The target is the sulfur carrier subunit of molybdopterin synthase from Planctomycetia, or possibly one domain of it. Its binding site spans several strands, their neighbouring loops and part of a helix, with hydrophobic surface lying beside charged side chains.

Target sequence: MTLTVLLFARAKELVQRDAVSVILPPSATVGDLRSRLAAEFPQLSSLLGVCVIAVNHDFADDSRGLLPSDEIAVIPPVSGG

The starting binder is an antibody Fv: VH: QVQLQESGPGLVKPSETLSLTCTVSGFISILDRFHWVRQAPGKGLEWLGVIEPSGDTDYNTPFTSRLTISVDTSKNQFSLKLSSVTAADTAVYYCARGRPTSLSHWGQGTLVTVSS VL: EIVLTQSPDFQSVTPKEKVTITCRASQSVEIFLHWYQQKPDQSPKLLIKHASQSASGIPSRFSGSGSGTDFTLTINSLEAEDAATYYCQQSYDTTFTFGQGTKLEIK

Folding the sequences together gives this model.
């Protein structure tokens, strides 16, 4: 399953990408995505621990299942904005 | 049903600042990004920059010293200021919504002419 | 800067024919390549996103393929209303770029 993951603010700056493509098994969760992102983009690993993952306009916890059609974003904490 | 509409002066004098506003109607998501793109007469599309609802921006490299994009989320507006314009800045200016990473919705465009 | 080079720049085509337009990126953009149609005096309209996904409401005769550096837009049975200029655009990095455009005219 290939997912497109939008990167905002500091996450975008650390990777220098507006979005990334990630491959996960079918039935993968937000937690699996967080782990995969940390592995593929080590520069994100400490930030990912404080980011919220949005799925289809809703903030999702790590147990949330993912589908290829989902709109997924990594949203860092809003501080000093 | 997102709609975008550019507004601003159609004529700007050389060396002055070009200033445009894009008004967004409909729902704005935390996933949205808002772009400015221009097209000189008879030429191709040129990406200028992008802004997130948080105010974070990225600009095309040739424009980093002249371009400012800003957002007013309380008015559902984002704006473009391009300083020190010349005849080379004459173009149709479009605002567009990026979602997820493609430019999915475009305004009508507004022609700005830089002339004495 | 990621440079996108389209081919051809211009093509005169007959209705019902298959048309192929290519876009080559100066470095890999993975699947982050999109196609737009622009008719005279109109705004661009998204046709294909992420290399191969049709945008909402786009006729099935339009399709996209490719990944990495080489991408193709195909119009399988050209209609008269498809006379337009076509652009590819990458969203791989934080600064987007467009190809120079391909103009299609009907014979």
């Amino acid at each position: 399953m290939t997912l497109t993951v939008l990167l905002f603010a500091r996450a975008k700056e650390l990777v220098q990408r507006d979005a990334v493509s990630v491959i996960l098994p079918p039935s993968a969760t937000v937690g699996d995505l967080r782990s995969r992102l940390a592995a593929e983009f080590p520069q994100l690993s400490s930030l990912l621990g404080v980011c919220v993952i949005a799925v289809n306009h809703d903030f999702a916890d790590d147990s949330r299942g993912l589908l290829p059609s989902d709109e997924i974003a990594v949203i860092p904490p809003v501080s000093g904005g | 049903q997102v709609q975008l509409q550019e507004s601003g002066p159609g004529l700007v004098k050389p060396s002055e600042t070009l200033s445009l506003t894009c008004t967004v109607s409909g729902f704005i998501s935390i996933l949205d990004r808002f772009h400015w793109v221009r097209q000189a007469p008879g030429k191709g599309l040129e990406w200028l920059g992008v802004i997130e609802p948080s105010g974070d921006t990225d600009y095309n490299t040739p424009f980093t010293s002249r371009l400012t994009i800003s957002v007013d989320t309380s008015k559902n507006q984002f704006s473009l200021k391009l300083s020190s314009v010349t005849a080379a800045d004459t173009a149709v200016y479009y605002c567009a919504r990026g979602r997820p990473t493609s430019l999915s919705h475009w305004g009508q465009g507004t022609l700005v002419t830089v002339s004495s | 800067e990621i440079v996108l080079t389209q081919s051809p720049d211009f093509q005169s085509v007959t209705p019902k024919e298959k048309v192929t337009i290519t876009c080559r990126a100066s470095q890999s953009v993975e699947i982050f390549l999109h196609w737009y149609q622009q008719k005279p005096d109109q705004s661009p309209k998204l046709l294909i996103k992420h290399a191969s996904q049709s945008a909402s409401g786009i006729p099935s005769r339009f399709s996209g393929s490719g990944s990495g550096t080489d991408f193709t837009l195909t119009i399988n049975s050209l209609e008269a209303e498809d006379a337009a200029t076509y652009y590819c655009q990458q969203s791989y990095d934080t600064t987007f770029t467009f190809g120079q455009g391909t103009k299609l005219e009907i014979k």

Numbering runs sequentially along each chain. Binder residues are marked heavy-chain or light-chain, and unmarked residues belong to the target. Every structure and every effect on binding described here is computed rather than measured.

At the outset, the heavy-chain loops cover L6, F8, H57, F59 and I75 and form salt bridges with K12, D18 and E71. The light-chain loops lie mainly along Q16 to S21. Each mutant is made from and compared with the baseline, the best design so far, and its swaps carry forward only if it becomes the new baseline.

What does heavy-chain I30F/E52Y do?

Result: Predicted binding is weaker. The phenylalanine in CDR-H1 keeps the isoleucine's contacts with F59 and I75 and adds A54 and H57. In CDR-H2, the tyrosine hydrogen-bonds to D18 but gives up the glutamate's contacts with F8, A9 and K12. Heavy-chain D56 also loses its salt bridge to K12, so the ring may disturb this acidic cluster.

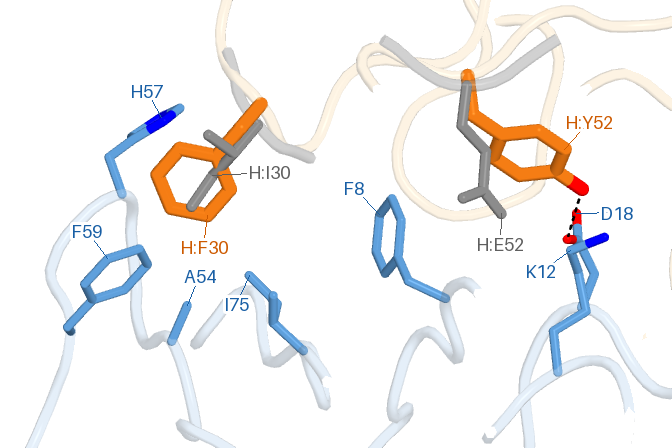
Heavy-chain I30F/E52Y, with old side chains gray, new ones orange, and target residues including F8, K12 and F59 blue. The close-ups each come from a single predicted structure, whose polar contacts are dashed; the description keeps to bonds found in a majority of the models.

How does heavy-chain R99L fare with light-chain F32L?

Result: Predicted affinity is much lower. The arginine had bonded to H57 and E71, while the phenylalanine had rested against T4 and A19 to S21. Leucine offers neither the charge nor the broad ring, but the mutant cannot be placed reliably on the target, so its contacts are unknown.

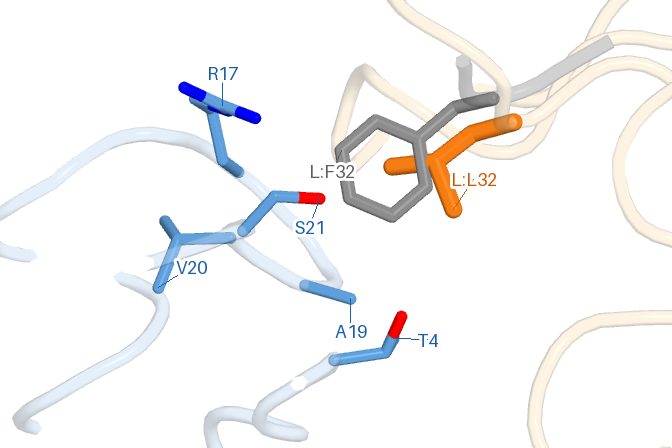
Light-chain F32L beside T4, R17, A19, V20 and S21.

What follows from light-chain F32Y/S91R/T94H?

Result: Binding is predicted to be far weaker. The tyrosine adds hydrogen bonds to V20 and S21, and the arginine forms a salt bridge with D18, which serine only grazed. The histidine engages Q16 but leaves K12 and R17. Meanwhile, heavy-chain D58 loses its bridge to K12 and light-chain F96 comes off D18, suggesting that the new polar bonds come at the expense of the existing fit.

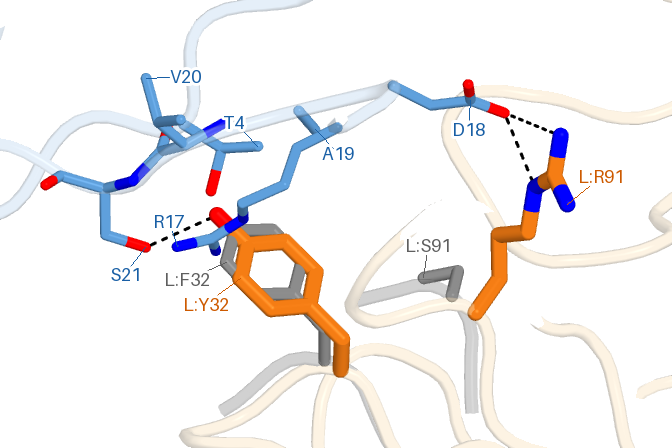
Light-chain F32Y/S91R with T4 and the stretch from R17 to S21.

What is the effect of heavy-chain I30P/L31F?

Result: Predicted affinity is about the same, and the baseline stays. Proline abandons the isoleucine's packing against F59 and I75. Next door, phenylalanine turns the leucine's glancing contacts into packing against L6, A54, H57 and E71 to A73. The loss and gain may cancel.

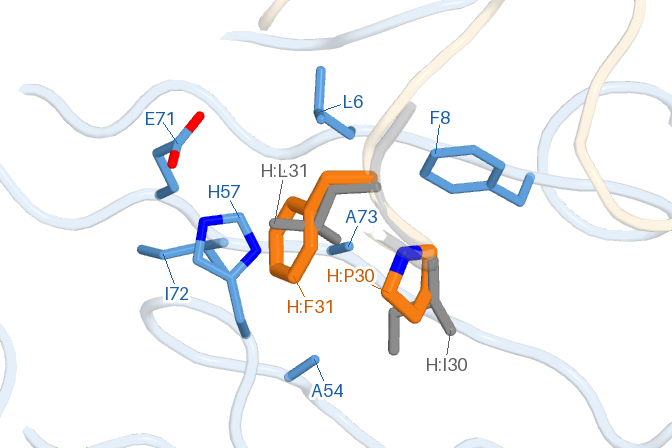
Heavy-chain I30P/L31F near L6, F8, H57 and A73.

And heavy-chain E52Y with light-chain S52T?

Result: This mutant has weaker predicted binding. The tyrosine lies against F8 and K12 and hydrogen-bonds to D18, but the glutamate's bond to the A9 backbone disappears, as do the K12 salt bridges from that glutamate and heavy-chain D56. Light-chain position 52 has no consistent target contact in either form, making the tyrosine the likelier cause.

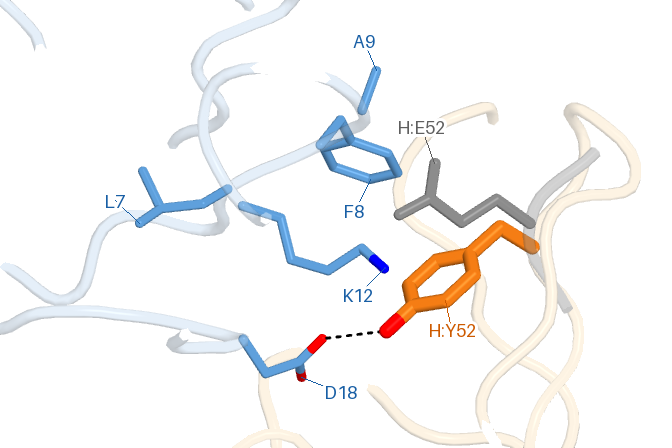
Heavy-chain E52Y among L7, F8, A9, K12 and D18.

What happens when heavy-chain I30F accompanies light-chain T94N?

Result: Predicted binding hardly changes, so neither swap is kept. Phenylalanine again extends the packing to A54 and H57, and asparagine meets K12, Q16 and R17 just as threonine did. Heavy-chain R33 loses its salt bridge with D18, which may offset the added surface.

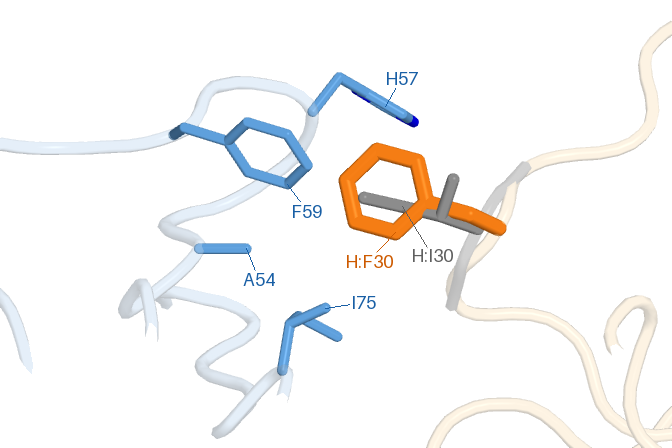
Heavy-chain I30F with A54, H57, F59 and I75.

How does heavy-chain E52W with light-chain E30Q/F32H compare?

Result: Its predicted affinity is far lower. The swaps remove the glutamates that paired with K12 and R17, and put a smaller, more polar ring at the position that covered A19 to S21. No dependable bound arrangement emerges, so the loss cannot be traced to particular contacts.

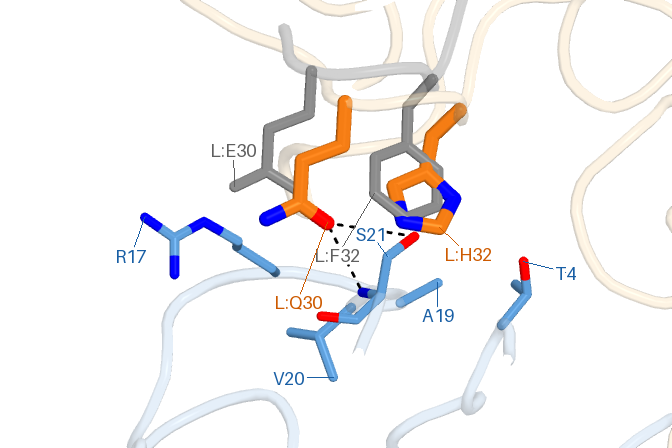
Light-chain E30Q/F32H near T4, R17 and A19 to S21.

What about heavy-chain P100K with light-chain T95P/F96W?

Result: Much weaker binding is predicted. In CDR-H3, lysine trades the proline's packing against L6 for contact with E71 and hydrogen bonds to the S69 and D70 backbone. Tryptophan only brushes D18, where phenylalanine had packed, and light-chain position 95 still makes no stable contact. Bonds to A9, K12 and R17 vanish elsewhere, suggesting a disturbance across the interface.

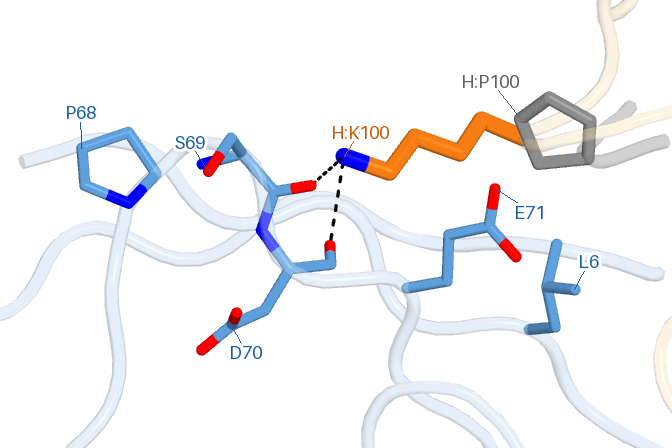
Heavy-chain P100K beside L6 and P68 to E71.

Where does heavy-chain I30M/R99N lead?

Result: Predicted affinity is lower. Methionine leaves F59 and I75 and merely skims F8, while the short, neutral asparagine loses the arginine's bonds to H57 and E71. Heavy-chain S29 and R33 also lose hydrogen bonds. New light-chain contacts with T4, S21 and P68 suggest that the antibody has shifted.

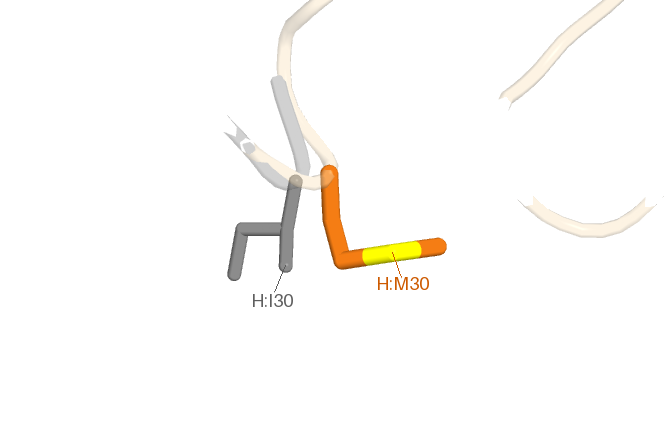
Heavy-chain I30M, with the old binder laid onto the new pose and no target residue near enough to draw.

What does heavy-chain I30F/L31T change?

Result: Predicted binding is stronger, and this mutant becomes the baseline. Phenylalanine spreads over A54 and H57 as well as F59 and I75. Threonine replaces a loosely touching leucine, packing against F8 and A73 and hydrogen-bonding to H57. Its methyl and hydroxyl groups plausibly suit this partly polar spot. The pair gains even though heavy-chain E52 loses its bond to A9.

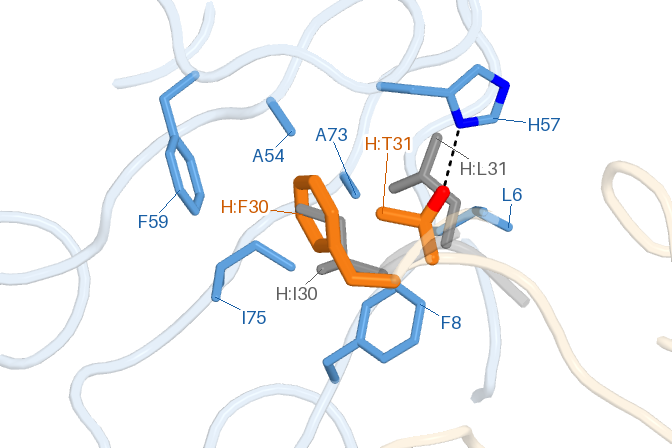
Heavy-chain I30F/L31T with target residues including F8, H57, F59 and A73.

How does heavy-chain T31L do alongside light-chain D93G?

Result: Predicted affinity is roughly level, leaving the baseline in place. Leucine rests against H57 and E71 but cannot make the threonine's hydrogen bond. In CDR-L3, glycine replaces a scarcely engaged aspartate and bonds backbone to backbone with D18, while heavy-chain E52 regains its bond to A9. These changes may balance.

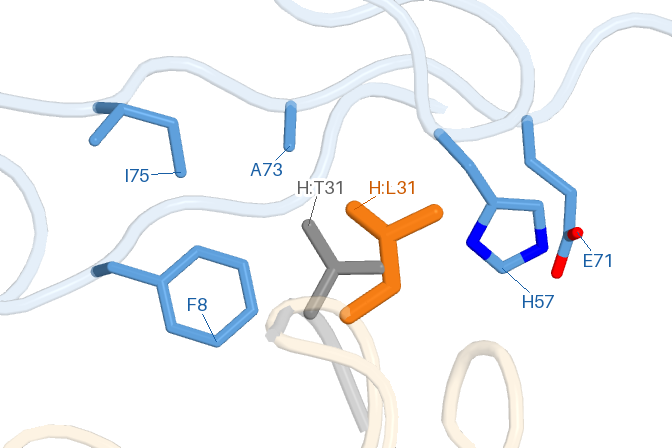
Heavy-chain T31L among F8, H57, E71, A73 and I75.

And heavy-chain P100S alongside light-chain D93G?

Result: Predicted affinity is higher, so both swaps enter the baseline. Glycine again makes the backbone bond to D18 that aspartate lacked, perhaps helped by its flexibility and the removal of a negative charge near that acid. Serine has only a light touch on L6, where proline had packed, and heavy-chain R99 loses its polar bonds to H57 and E71. Heavy-chain E52 bonds to A9 and light-chain F32 reaches T4. Neither swap is tested alone, so their shares are unknown.

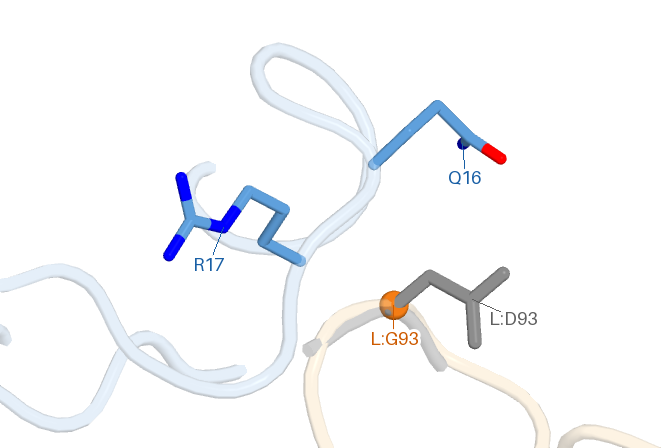
Light-chain D93G beside Q16 and R17.

What comes of heavy-chain D56S/R99K?

Result: Predicted binding is essentially unchanged, and the swaps are dropped. Serine exchanges the aspartate's salt bridge with K12 for a hydrogen bond, but also removes a negative charge close to E13, possibly an even trade. Lysine hydrogen-bonds to H57, where arginine had been lying against H57 and E71.

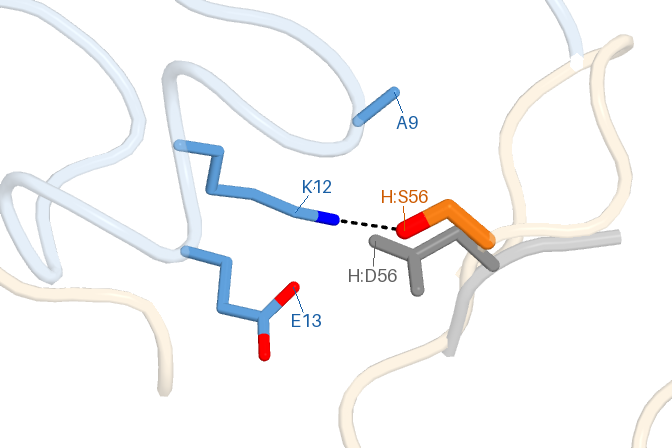
Heavy-chain D56S with A9, K12 and E13.

How does the baseline respond to heavy-chain E52Y/S100T?

Result: Predicted binding is far weaker. Threonine, like serine, hardly meets L6 and E71. Tyrosine once more bonds to D18 in place of the glutamate's bonds to A9 and K12, and heavy-chain D56 loses its bridge to K12. Every mutant with an aromatic ring here has fallen behind, which suggests crowding, though each carries other swaps too.

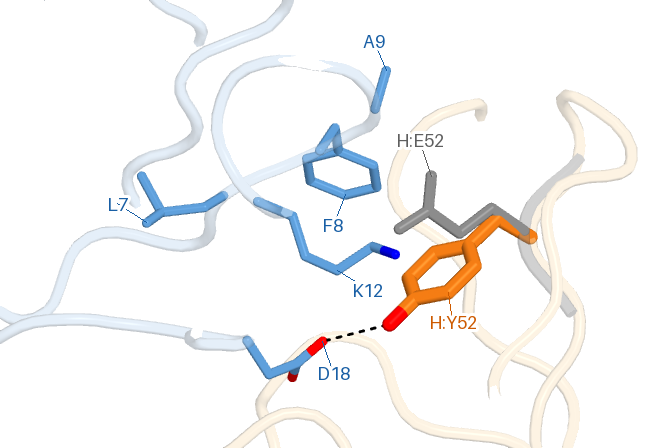
Heavy-chain E52Y beside L7 to A9, K12 and D18.

What does heavy-chain E52D do together with light-chain I31T/S52T?

Result: Affinity is predicted to be higher, and all three swaps join the baseline. Aspartate keeps the contact with F8 but loses the glutamate's bonds to A9 and K12, so those bonds appear dispensable. Light-chain position 31 moves from grazing T4 to grazing S21, and light-chain position 52 still has no lasting contact. Heavy-chain R99 recovers its salt bridge with E71, but the contacts do not clearly explain the gain.

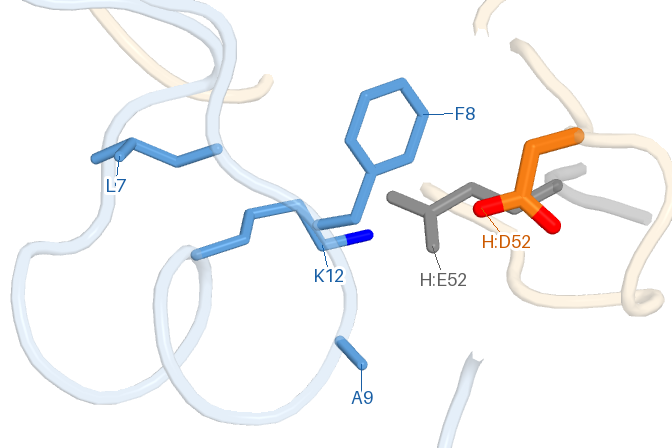
Heavy-chain E52D near L7, F8, A9 and K12.

What happens with heavy-chain R33V and light-chain F32Y?

Result: The predicted binding is weaker. Valine retains contact with F8 but cannot supply the arginine's salt bridge to D18 or its hydrogen bonds to the L7 and D18 backbone. Tyrosine keeps the phenylalanine's packing against A19 and V20 and adds hydrogen bonds to V20 and S21, apparently without compensating.

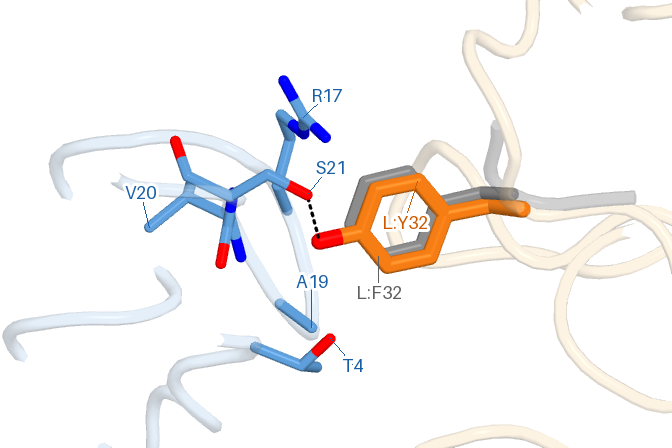
Light-chain F32Y with T4, R17 and A19 to S21.

How does heavy-chain R33Y/R99K fare with light-chain Y92D?

Result: Predicted affinity is much lower. The swaps replace the arginine that held L7, F8 and D18, the arginine that bonded to H57 and E71, and the tyrosine that packed and hydrogen-bonded against R17. Aspartate could in principle pair with R17, but the modelled complex is too uncertain to show what any new residue does.

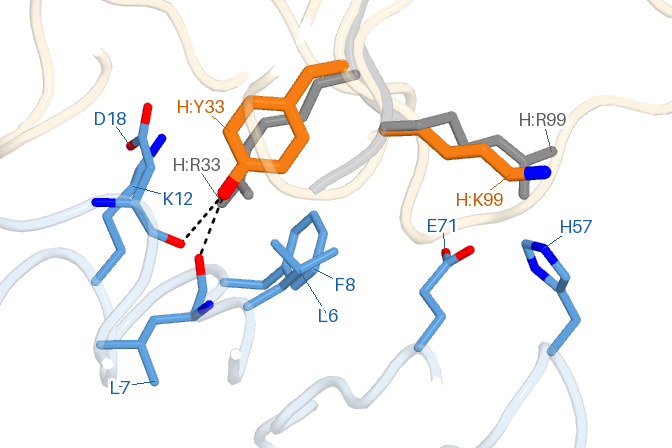
Heavy-chain R33Y/R99K with target residues including L7, F8, D18, H57 and E71.

The best design overall carries heavy-chain I30F/L31T/E52D/P100S and light-chain I31T/S52T/D93G. Its predicted binding is far stronger than that of the starting antibody, and its interface is modelled with confidence.

Its sequence is: VH: QVQLQESGPGLVKPSETLSLTCTVSGFISFTDRFHWVRQAPGKGLEWLGVIDPSGDTDYNTPFTSRLTISVDTSKNQFSLKLSSVTAADTAVYYCARGRSTSLSHWGQGTLVTVSS VL: EIVLTQSPDFQSVTPKEKVTITCRASQSVETFLHWYQQKPDQSPKLLIKHATQSASGIPSRFSGSGSGTDFTLTINSLEAEDAATYYCQQSYGTTFTFGQGTKLEIK

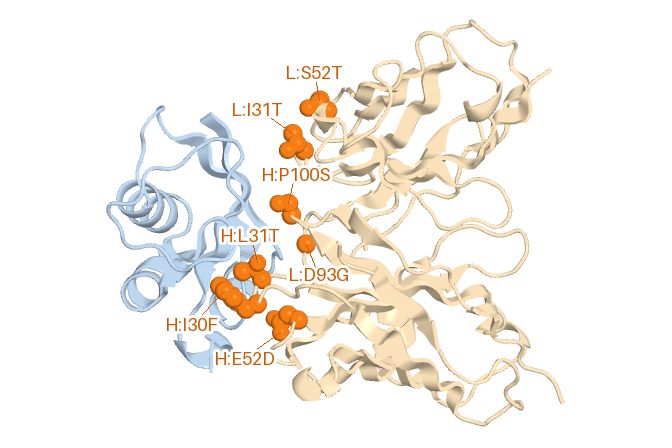
The whole final complex, with the target pale blue, the binder pale orange, and side chains that differ from the start as orange spheres.

What does this target want from a binder?

The predictions favor an aromatic ring at heavy-chain position 30 over A54, H57, F59 and I75, paired with a small threonine at heavy-chain position 31 that both packs and hydrogen-bonds. They favor keeping arginine at heavy-chain position 33 for D18 and the nearby backbone, and a long, positive side chain at heavy-chain position 99 near H57 and E71. Around F8 and K12, they favor compact acidic residues at heavy-chain positions 52, 56 and 58, although serine appears tolerated at 56.

On the light-chain side, the favored design holds R17 with light-chain E30 and Y92, covers A19 to S21 with light-chain F32, and meets D18 with light-chain F96 and the backbone of light-chain G93. A small polar residue at light-chain position 94 fits against K12, Q16 and R17.

The predictions argue against bulky aromatics at heavy-chain position 52, uncharged replacements at heavy-chain positions 33 and 99, and replacing light-chain F32, though all these warnings rest on mutants with several swaps. They also caution against adding hydrogen bonds or salt bridges at the cost of contacts elsewhere in the interface.